# Reading a nanobody interface through its side chains

The target is a GST N-terminal domain-containing protein from Marispirochaeta.

Target sequence: MAKERERSWKIMFDYVDFQHREGSIKDRELKLFALSTCGFCKKAMAFLEENNLDYEYIFVDLIDSEVKNKIKADFEKRFEKKMLFPTLIVDDEEFLVGFIKFYWQKLAA

Starting nanobody, numbered sequentially rather than by an antibody scheme: QLQLVESGGGLVQAGGSMRLSCAASRNIETDLMGWHRQAPGKQRELVAKIQRRRTTYADSVKGRFTISRDNTKNTVYLQMNSLKVEDTAVYYCAAIERRTSEEYWGQGTQVTVSS

This is the structural model for those sequences.
């Protein structure tokens, strides 16, 4: 897994048409998977914007089911976990699941 | 829509150092940038990559090579130290544009390490 990741010349989830929210802090590659009706997802987005973090997001409940299923399958293959919402992918290496301010605060450090 | 121009290659003695530069035609701060190399008769291999603050290196160059980026000059560097004859190759700068996933390649620069 580490060697496969090291040799990869690609961007994870490159088939996803993410929406961009520009922020002045661009230290990390942040990809947010969310649901449009999810209160914790809205809190996660508010946190990222309040801290001026550059990020991309997609509402997986609003996209084609084939793409949604591929997202979930690729996440499960990479991280060996079922995708829950919100999920934030950090630098295509780590993930945060659920909006837990204690863990998300480290992104702004 | 993204042009990449490598410079800095040439002939160097084993144990020496050399810095490669890759000038981009636009801002590359959020793109995946990297250096690949291809020795005669071998497959092209990823040497180093950088995206945002994260850098990754091939095992064969770890500790000897450093990738860096200067966003004000839209330039990516590869600092190569403790060079070995085995590092002899054509070095290519490459980019994957973050939002489109489009790939761009420079034309390459020769690095020759003599014993």
């Amino acid at each position: 897994m580490a060697k496969e990741r090291e040799r990869s010349w690609k961007i994870m989830f490159d088939y996803v048409d993410f929406q961009h929210r520009e922020g002045s802090i661009k230290d990390r590659e942040l990809k947010l998977f969310a649901l449009s009706t999810c209160g914790f997802c809205k809190k996660a987005m508010a946190f990222l914007e309040e801290n001026n973090l550059d990020y991309e997001y997609i509402f997986v409940d609003l996209i084609d089911s084939e793409v949604k299923n591929k997202i979930k399958a690729d996440f499960e293959k990479r991280f060996e976990k079922k995708m829950l919402f919100p999920t934030l992918i950090v630098d295509d290496e780590e993930f945060l699941v659920g909006f837990i301010k204690f863990y998300w605060q480290k992104l702004a450090a | 829509q993204l042009q990449l121009v490598e410079s800095g290659g040439g002939l160097v003695q084993a144990g020496g150092s050399m810095r490669l530069s890759c000038a981009a035609s636009r801002n590359i701060e959020t793109d995946l940038m990297g250096w690949h190399r291809q020795a005669p008769g071998k497959q092209r291999e990823l040497v180093a990559k950088i995206q945002r603050r994260r850098t990754t290196y091939a095992d064969s160059v770890k500790g000897r090579f450093t990738i860096s980026r200067d966003n004000t000059k839209n330039t990516v560097y590869l600092q190569m130290n403790s060079l070995k004859v085995e590092d002899t190759a054509v070095y290519y700068c490459a980019a994957i544009e973050r939002r489109t996933s489009e790939e761009y390649w420079g034309q390459g620069t020769q690095v020759t390490v003599s014993s």

Every structure and every change in binding described here is a computed prediction, not a measurement.

## CDR3 around target Trp9

Trial 1 makes the CDR3 swap Ala94Trp, and the variant scores far below the starting nanobody. Binder Ala94 rests its methyl group against target Trp9. With tryptophan there, the model cannot place the nanobody on the target with confidence, so there are no new contacts to read. The likely trouble is size, since a second indole ring may claim the space that target Trp9 needs.

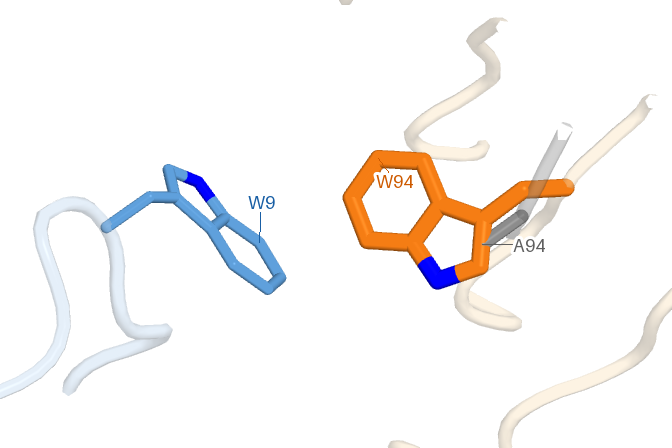
Ala94Trp beside target Trp9, with the old side chain in gray, the new one in orange and the target in blue. In every panel, a dashed line is a polar contact in that particular model; the description keeps to bonds found in a majority of the models.

Trial 2 returns to the starting sequence for Ile96Trp, which is expected to be a much weaker binder. In CDR3, Ile96 lies across target Trp9, Lys10 and Ile11, whereas the variant has no reliably predicted binding geometry. Both side chains are hydrophobic, which suggests that this patch also demands the right shape.

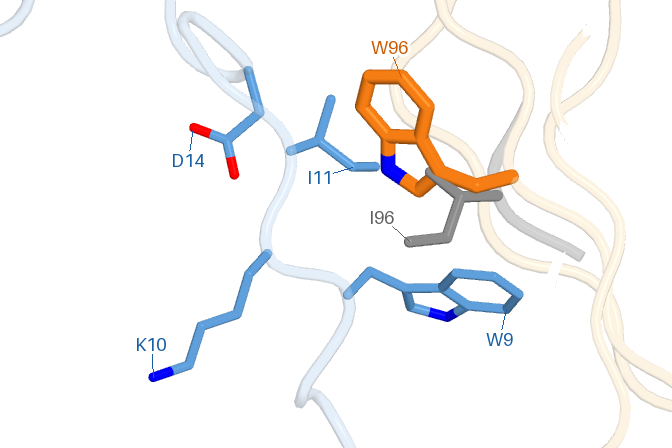
Ile96Trp with target Trp9, Lys10, Ile11 and Asp14.

In trial 3, Ala95Phe changes the residue between those two and is inferior by the score. Alanine and phenylalanine alike only graze target Trp9, so the ring adds no real contact. Over in CDR2, binder Arg53 loses its backbone hydrogen bond to target Asp27. The added bulk may alter how the nanobody sits, although the local contacts do not show how.

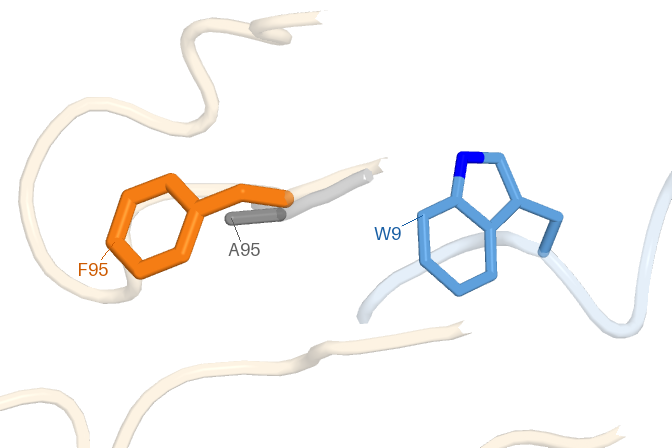
Ala95Phe near target Trp9.

## The target's acidic residues and the surroundings of Trp9 and Ile11

Trial 4, Arg52Ala in CDR2, leaves the nanobody less likely to bind, by the model. The arginine forms salt bridges with target Glu29 and Asp54, donates a hydrogen bond to the backbone of Lys26, and lies against Arg28 and Glu29. Alanine keeps only the contact with target Arg28. Binder Arg98 picks up a salt bridge to target Asp54, but that apparently cannot replace a long, positive side chain on this acidic surface.

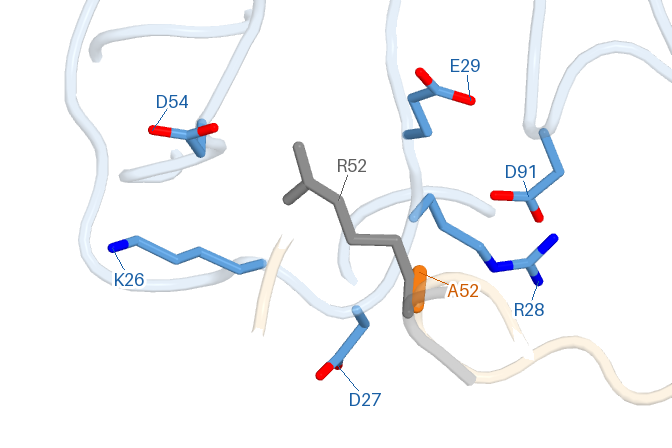
Arg52Ala among target Lys26, Asp27, Arg28, Glu29 and Asp54.

Trial 5 introduces Ser101Tyr in CDR3, and the result scores above the starting nanobody. Serine hardly reaches target Asp14, while tyrosine lies against both Ile11 and Asp14 and hydrogen-bonds to the backbone of Val16. The larger side chain plausibly covers surface that serine leaves unused.

Other contacts rearrange too. Binder Lys49 gains a hydrogen bond to the backbone of target Glu6, and binder Asp59 pairs with target Arg7, while salt bridges from binder Arg52 to target Glu29 and from binder Lys62 to target Glu6 disappear. This variant becomes the parent sequence, the design on which further swaps are made and judged.

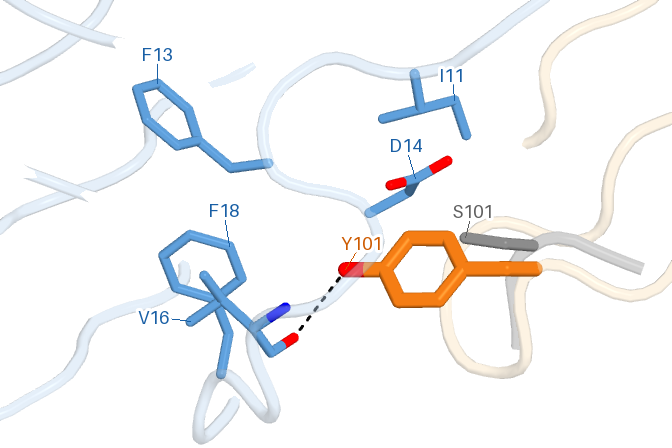
Ser101Tyr with target Ile11, Phe13, Asp14, Val16 and Phe18.

With Gly34Ala in CDR1, trial 6 falls far below the parent sequence by the score. Glycine scarcely meets target Trp9, and the added methyl group makes real contact with it. However, binder Leu32 loses target Lys10, binder Leu46 loses target Arg7, and binder Lys49 loses its bond to target Glu6. The methyl may push the tryptophan out of its best position, or the binder's backbone may need glycine's flexibility. A new contact can cost more than it brings.

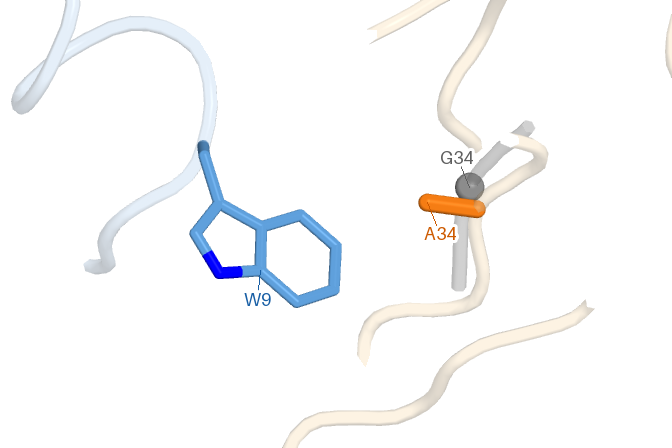
Gly34Ala next to target Trp9.

## CDR2 and CDR3 against the target's carboxylates

Trial 7 tests Arg53Trp in CDR2, giving a variant that is much less likely to bind, by the model. In the parent sequence, Arg53 holds target Asp27 through a salt bridge and a hydrogen bond between backbones, despite lying against the positive target Arg28. Tryptophan still touches Asp27 but makes neither polar interaction. Their loss seems to outweigh any relief from removing a like charge.

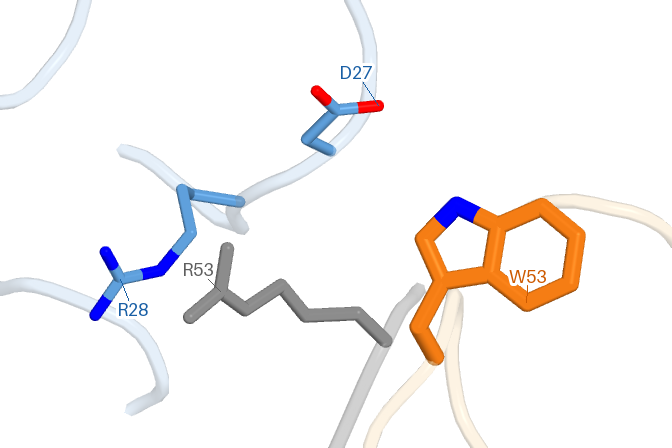
Arg53Trp beside target Asp27 and Arg28.

Trial 8 tests the neighboring swap, Arg54His, which is expected to be a stronger binder. Arginine offers a salt bridge to target Glu93 and a hydrogen bond to the backbone of Asp91, whereas histidine simply rests against both residues. Meanwhile, binder Arg52 regains its salt bridge with target Glu29 and meets Asp27, and binder Gln51 settles against target Glu29. The shorter side chain may let CDR2 seat better as a whole. Binder Tyr101 loses its hydrogen bond to target Val16, but His54 joins it in the parent sequence.

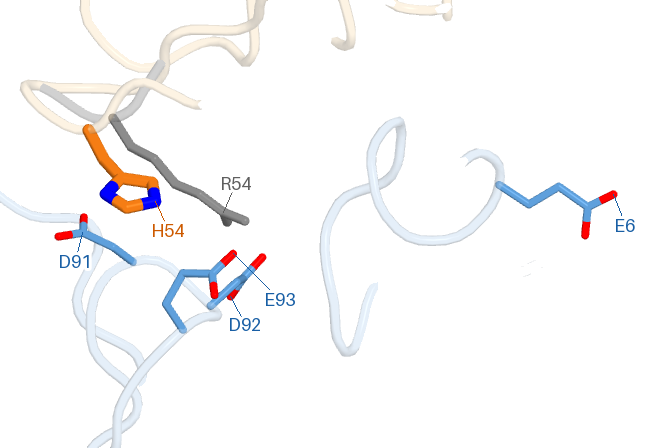
Arg54His with target Glu6, Asp91, Asp92 and Glu93.

Arg52Lys, in trial 9, proves far inferior by the score. Lysine preserves the positive charge and the hydrogen bond to target Lys26, yet the salt bridges to target Glu29 and Asp54 vanish. Next door, binder Arg53 loses its backbone bond and close contact with target Asp27. Taken with the alanine swap, this suggests that position 52 depends on arginine's reach and its broad guanidinium group, which can engage several partners at once.

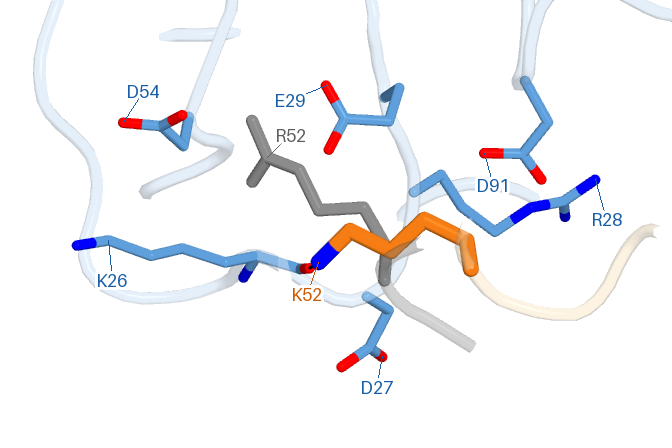
Arg52Lys among target Lys26, Asp27, Glu29, Asp54 and Asp91.

Trial 10 makes the same exchange in CDR3, Arg98Lys, and is superior by the score. Lysine retains arginine's contact with target Glu29 and the salt bridges to Glu29 and Glu56. The only new feature is a nearby like charge, target Lys31, so the contacts do not explain the gain. Still, a conservative swap can clearly fare differently at different sites. The parent sequence now carries His54, Lys98 and Tyr101.

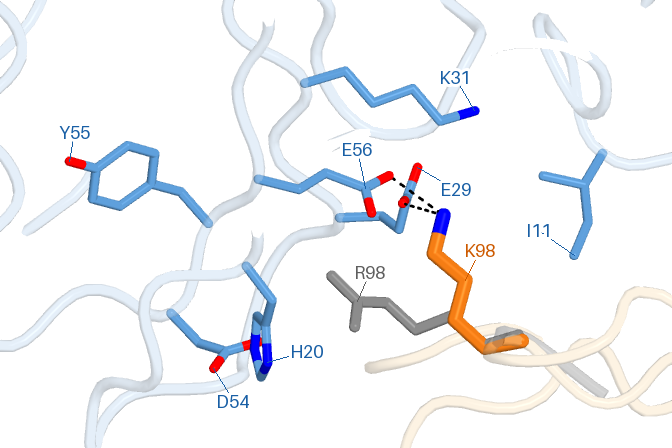
Arg98Lys with target residues including Glu29, Lys31, Asp54 and Glu56.

## The target's Glu6 to Asp14 stretch and nearby Glu29

Trial 11 places Ala58Gln in CDR2 and scores about level with the parent sequence. Alanine only brushes target Arg7, and glutamine finds no lasting partner on the target. Binder Gln51 gains a hydrogen bond to target Glu29, without evident benefit. Position 58 appears to be peripheral, and the alanine stays.

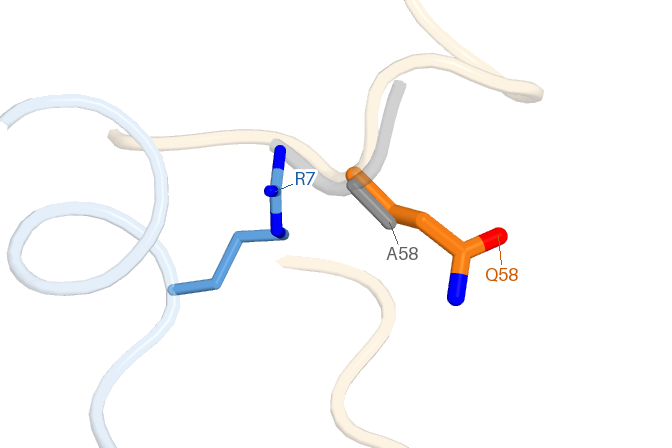
Ala58Gln near target Arg7.

The CDR1 swap of trial 12, Leu32His, is expected to give a much weaker binder. Leucine spans target Trp9, Lys10 and Ile11. Histidine keeps Trp9 and Ile11, but the nanobody shifts on the target: binder Ile96 also loses target Lys10, and binder Lys49 loses its bonds to the backbone of target Glu6 and Ser8. A flat, polar ring seems a poor substitute for leucine in this hydrophobic cluster, and new contacts with target Arg7 do not compensate.

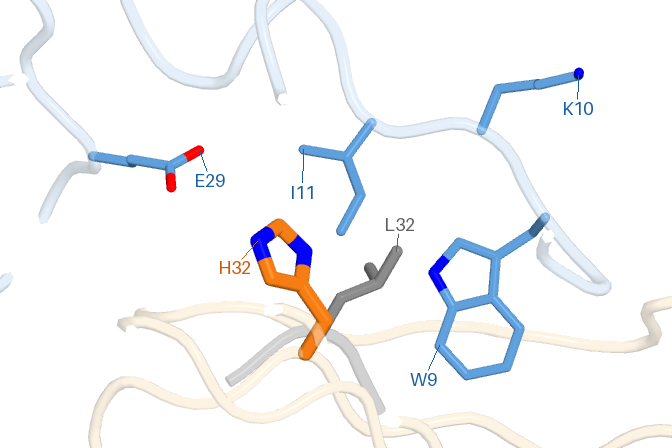
Leu32His with target Trp9, Lys10, Ile11 and Glu29.

In trial 13, Gln51Arg in CDR2 makes binding less likely, by the model. Glutamine lies against target Glu29. Arginine adds a salt bridge there and reaches target Ile11, while binder Lys49 gains a salt bridge to target Glu93. These look like gains, but the new charge also sits close to target Lys31. Repulsion, or the cost of stripping water from another charged group, could tip the balance.

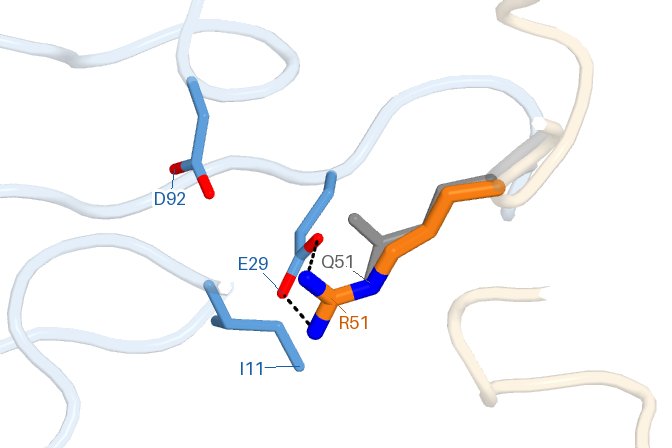
Gln51Arg with target Ile11, Glu29 and Asp92.

Trial 14 tries Leu32Ile, which scores far below the parent sequence. In place of leucine's contacts with target Trp9, Lys10 and Ile11, the model finds no dependable arrangement of the complex. Isoleucine matches leucine in size and is similarly hydrophobic, but it branches closer to the backbone. Together with the histidine result, this points to a need for leucine's particular shape.

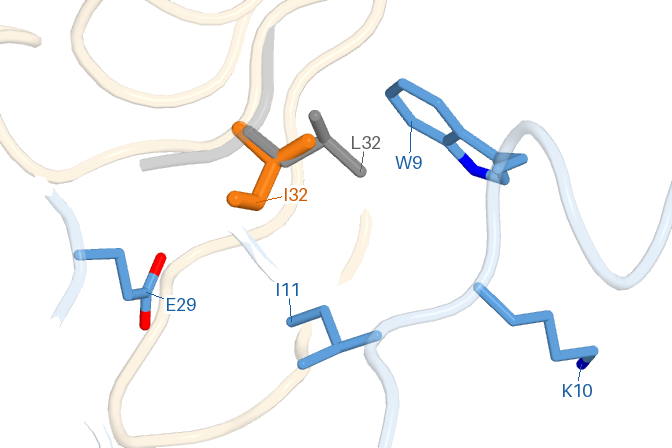
Leu32Ile beside target Trp9, Lys10, Ile11 and Glu29.

Tyr101Ile, the swap in trial 15, is about as likely to bind as the parent sequence, by the model. Isoleucine covers target Ile11 and Asp14, as tyrosine does. This suggests that the earlier gain over serine comes from having enough nonpolar bulk to reach that surface, with no special need for a ring or a hydroxyl. Tyr101 is retained.

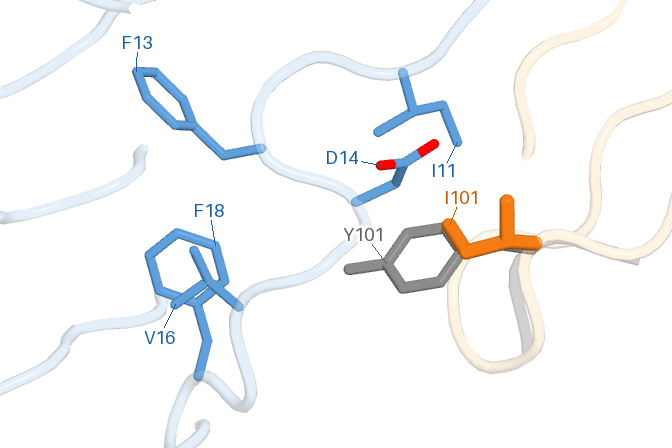
Tyr101Ile with target Ile11, Phe13, Asp14, Val16 and Phe18.

Trial 16 makes Lys49Asn in CDR2, and the variant is far inferior by the score. Lysine lies along target Trp9 and hydrogen-bonds to the backbone of Glu6 and Ser8. With asparagine, the placement of the nanobody becomes uncertain. Asparagine can donate hydrogen bonds too, but it is uncharged and probably too short to do both of lysine's jobs.

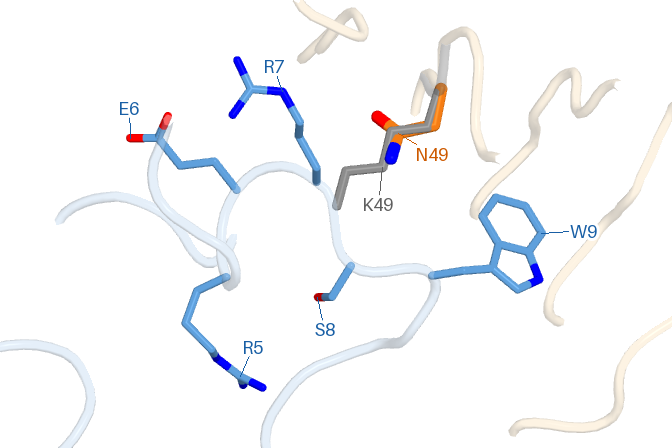
Lys49Asn, overlaid on the pose of the parent sequence, with target Arg5, Glu6, Arg7, Ser8 and Trp9.

For trial 17, the CDR2 swap Thr56Asn leaves expected binding essentially unchanged. Threonine rests on target Glu6, whereas asparagine only skims target Glu93. Binder Lys49 loses its contact with target Trp9, and binder Gln51 gains a hydrogen bond to target Glu29. The threonine contact seems dispensable, but the swap offers no advantage and is not kept.

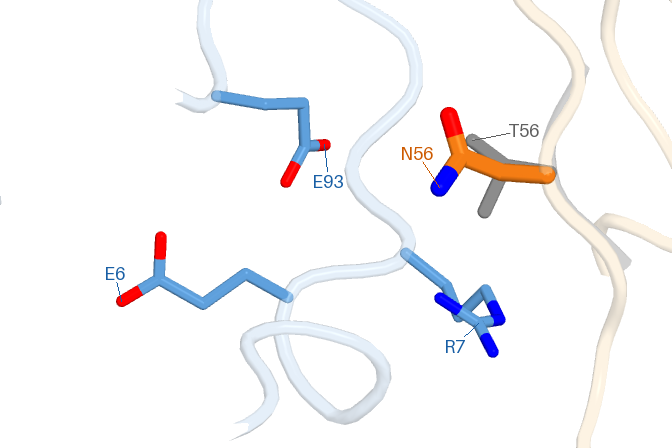
Thr56Asn near target Glu6, Arg7 and Glu93.

Trial 18 puts Ile96Thr into CDR3, and this is expected to be a much weaker binder. Isoleucine lies across target Trp9, Lys10 and Ile11. Threonine keeps Ile11 and hydrogen-bonds to Trp9, but gives up the close packing against Trp9 and Lys10. Binder Leu32 also loses target Lys10, and binder Lys49 its bond to target Glu6. With both the larger tryptophan and the smaller, polar threonine faring badly, the site appears to need a snug hydrophobic fit.

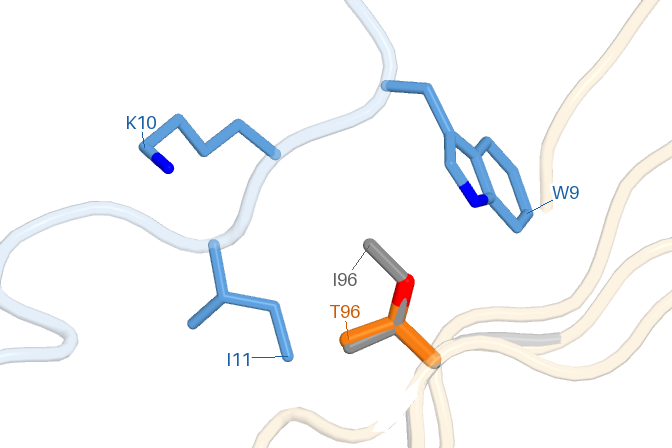
Ile96Thr with target Trp9, Lys10 and Ile11.

## The interface as a whole

The best design carries Arg54His, Arg98Lys and Ser101Tyr, and it scores far above the starting nanobody, with a confidently predicted interface.

Final sequence: QLQLVESGGGLVQAGGSMRLSCAASRNIETDLMGWHRQAPGKQRELVAKIQRRHTTYADSVKGRFTISRDNTKNTVYLQMNSLKVEDTAVYYCAAIEKRTYEEYWGQGTQVTVSS

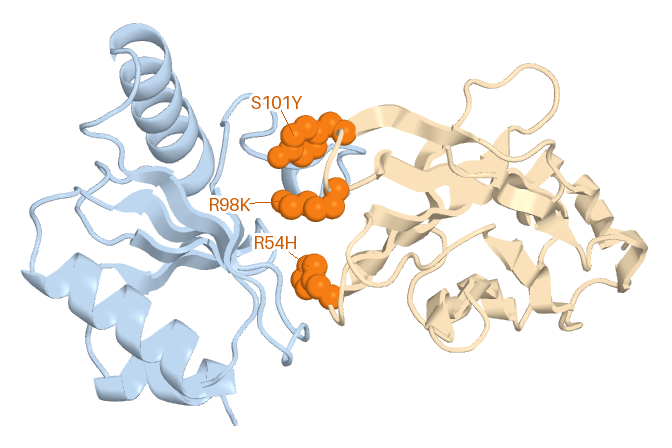
The whole final complex, with the target in pale blue, the binder in pale orange and the side chains that differ from the start as orange spheres.

The predictions favor, above all, a close fit around target Trp9, Lys10 and Ile11. On the binder, that means leucine at 32 and isoleucine at 96, with small residues at 34, 94 and 95. Framework residues His36 and Leu46 also touch target Trp9, though no swap tests them. Binder Lys49 supplies a long hydrogen-bond donor that reaches the adjoining target backbone.

On the acidic surface, the predictions favor well-placed positive charges: binder Arg52 toward target Asp54 and Glu29, binder Arg53 toward target Asp27, and binder Lys98 toward target Glu29 and Glu56. Histidine is preferred to arginine at binder position 54, and position 101 benefits from a side chain such as tyrosine or isoleucine that covers target Ile11 and Asp14. Binder positions 56 and 58 tolerate the swaps tried.

The changes to avoid, by the model, are extra bulk, polarity or altered branching around target Trp9, shortening binder Lys49, replacing binder Arg52 or Arg53, and adding an arginine at binder position 51.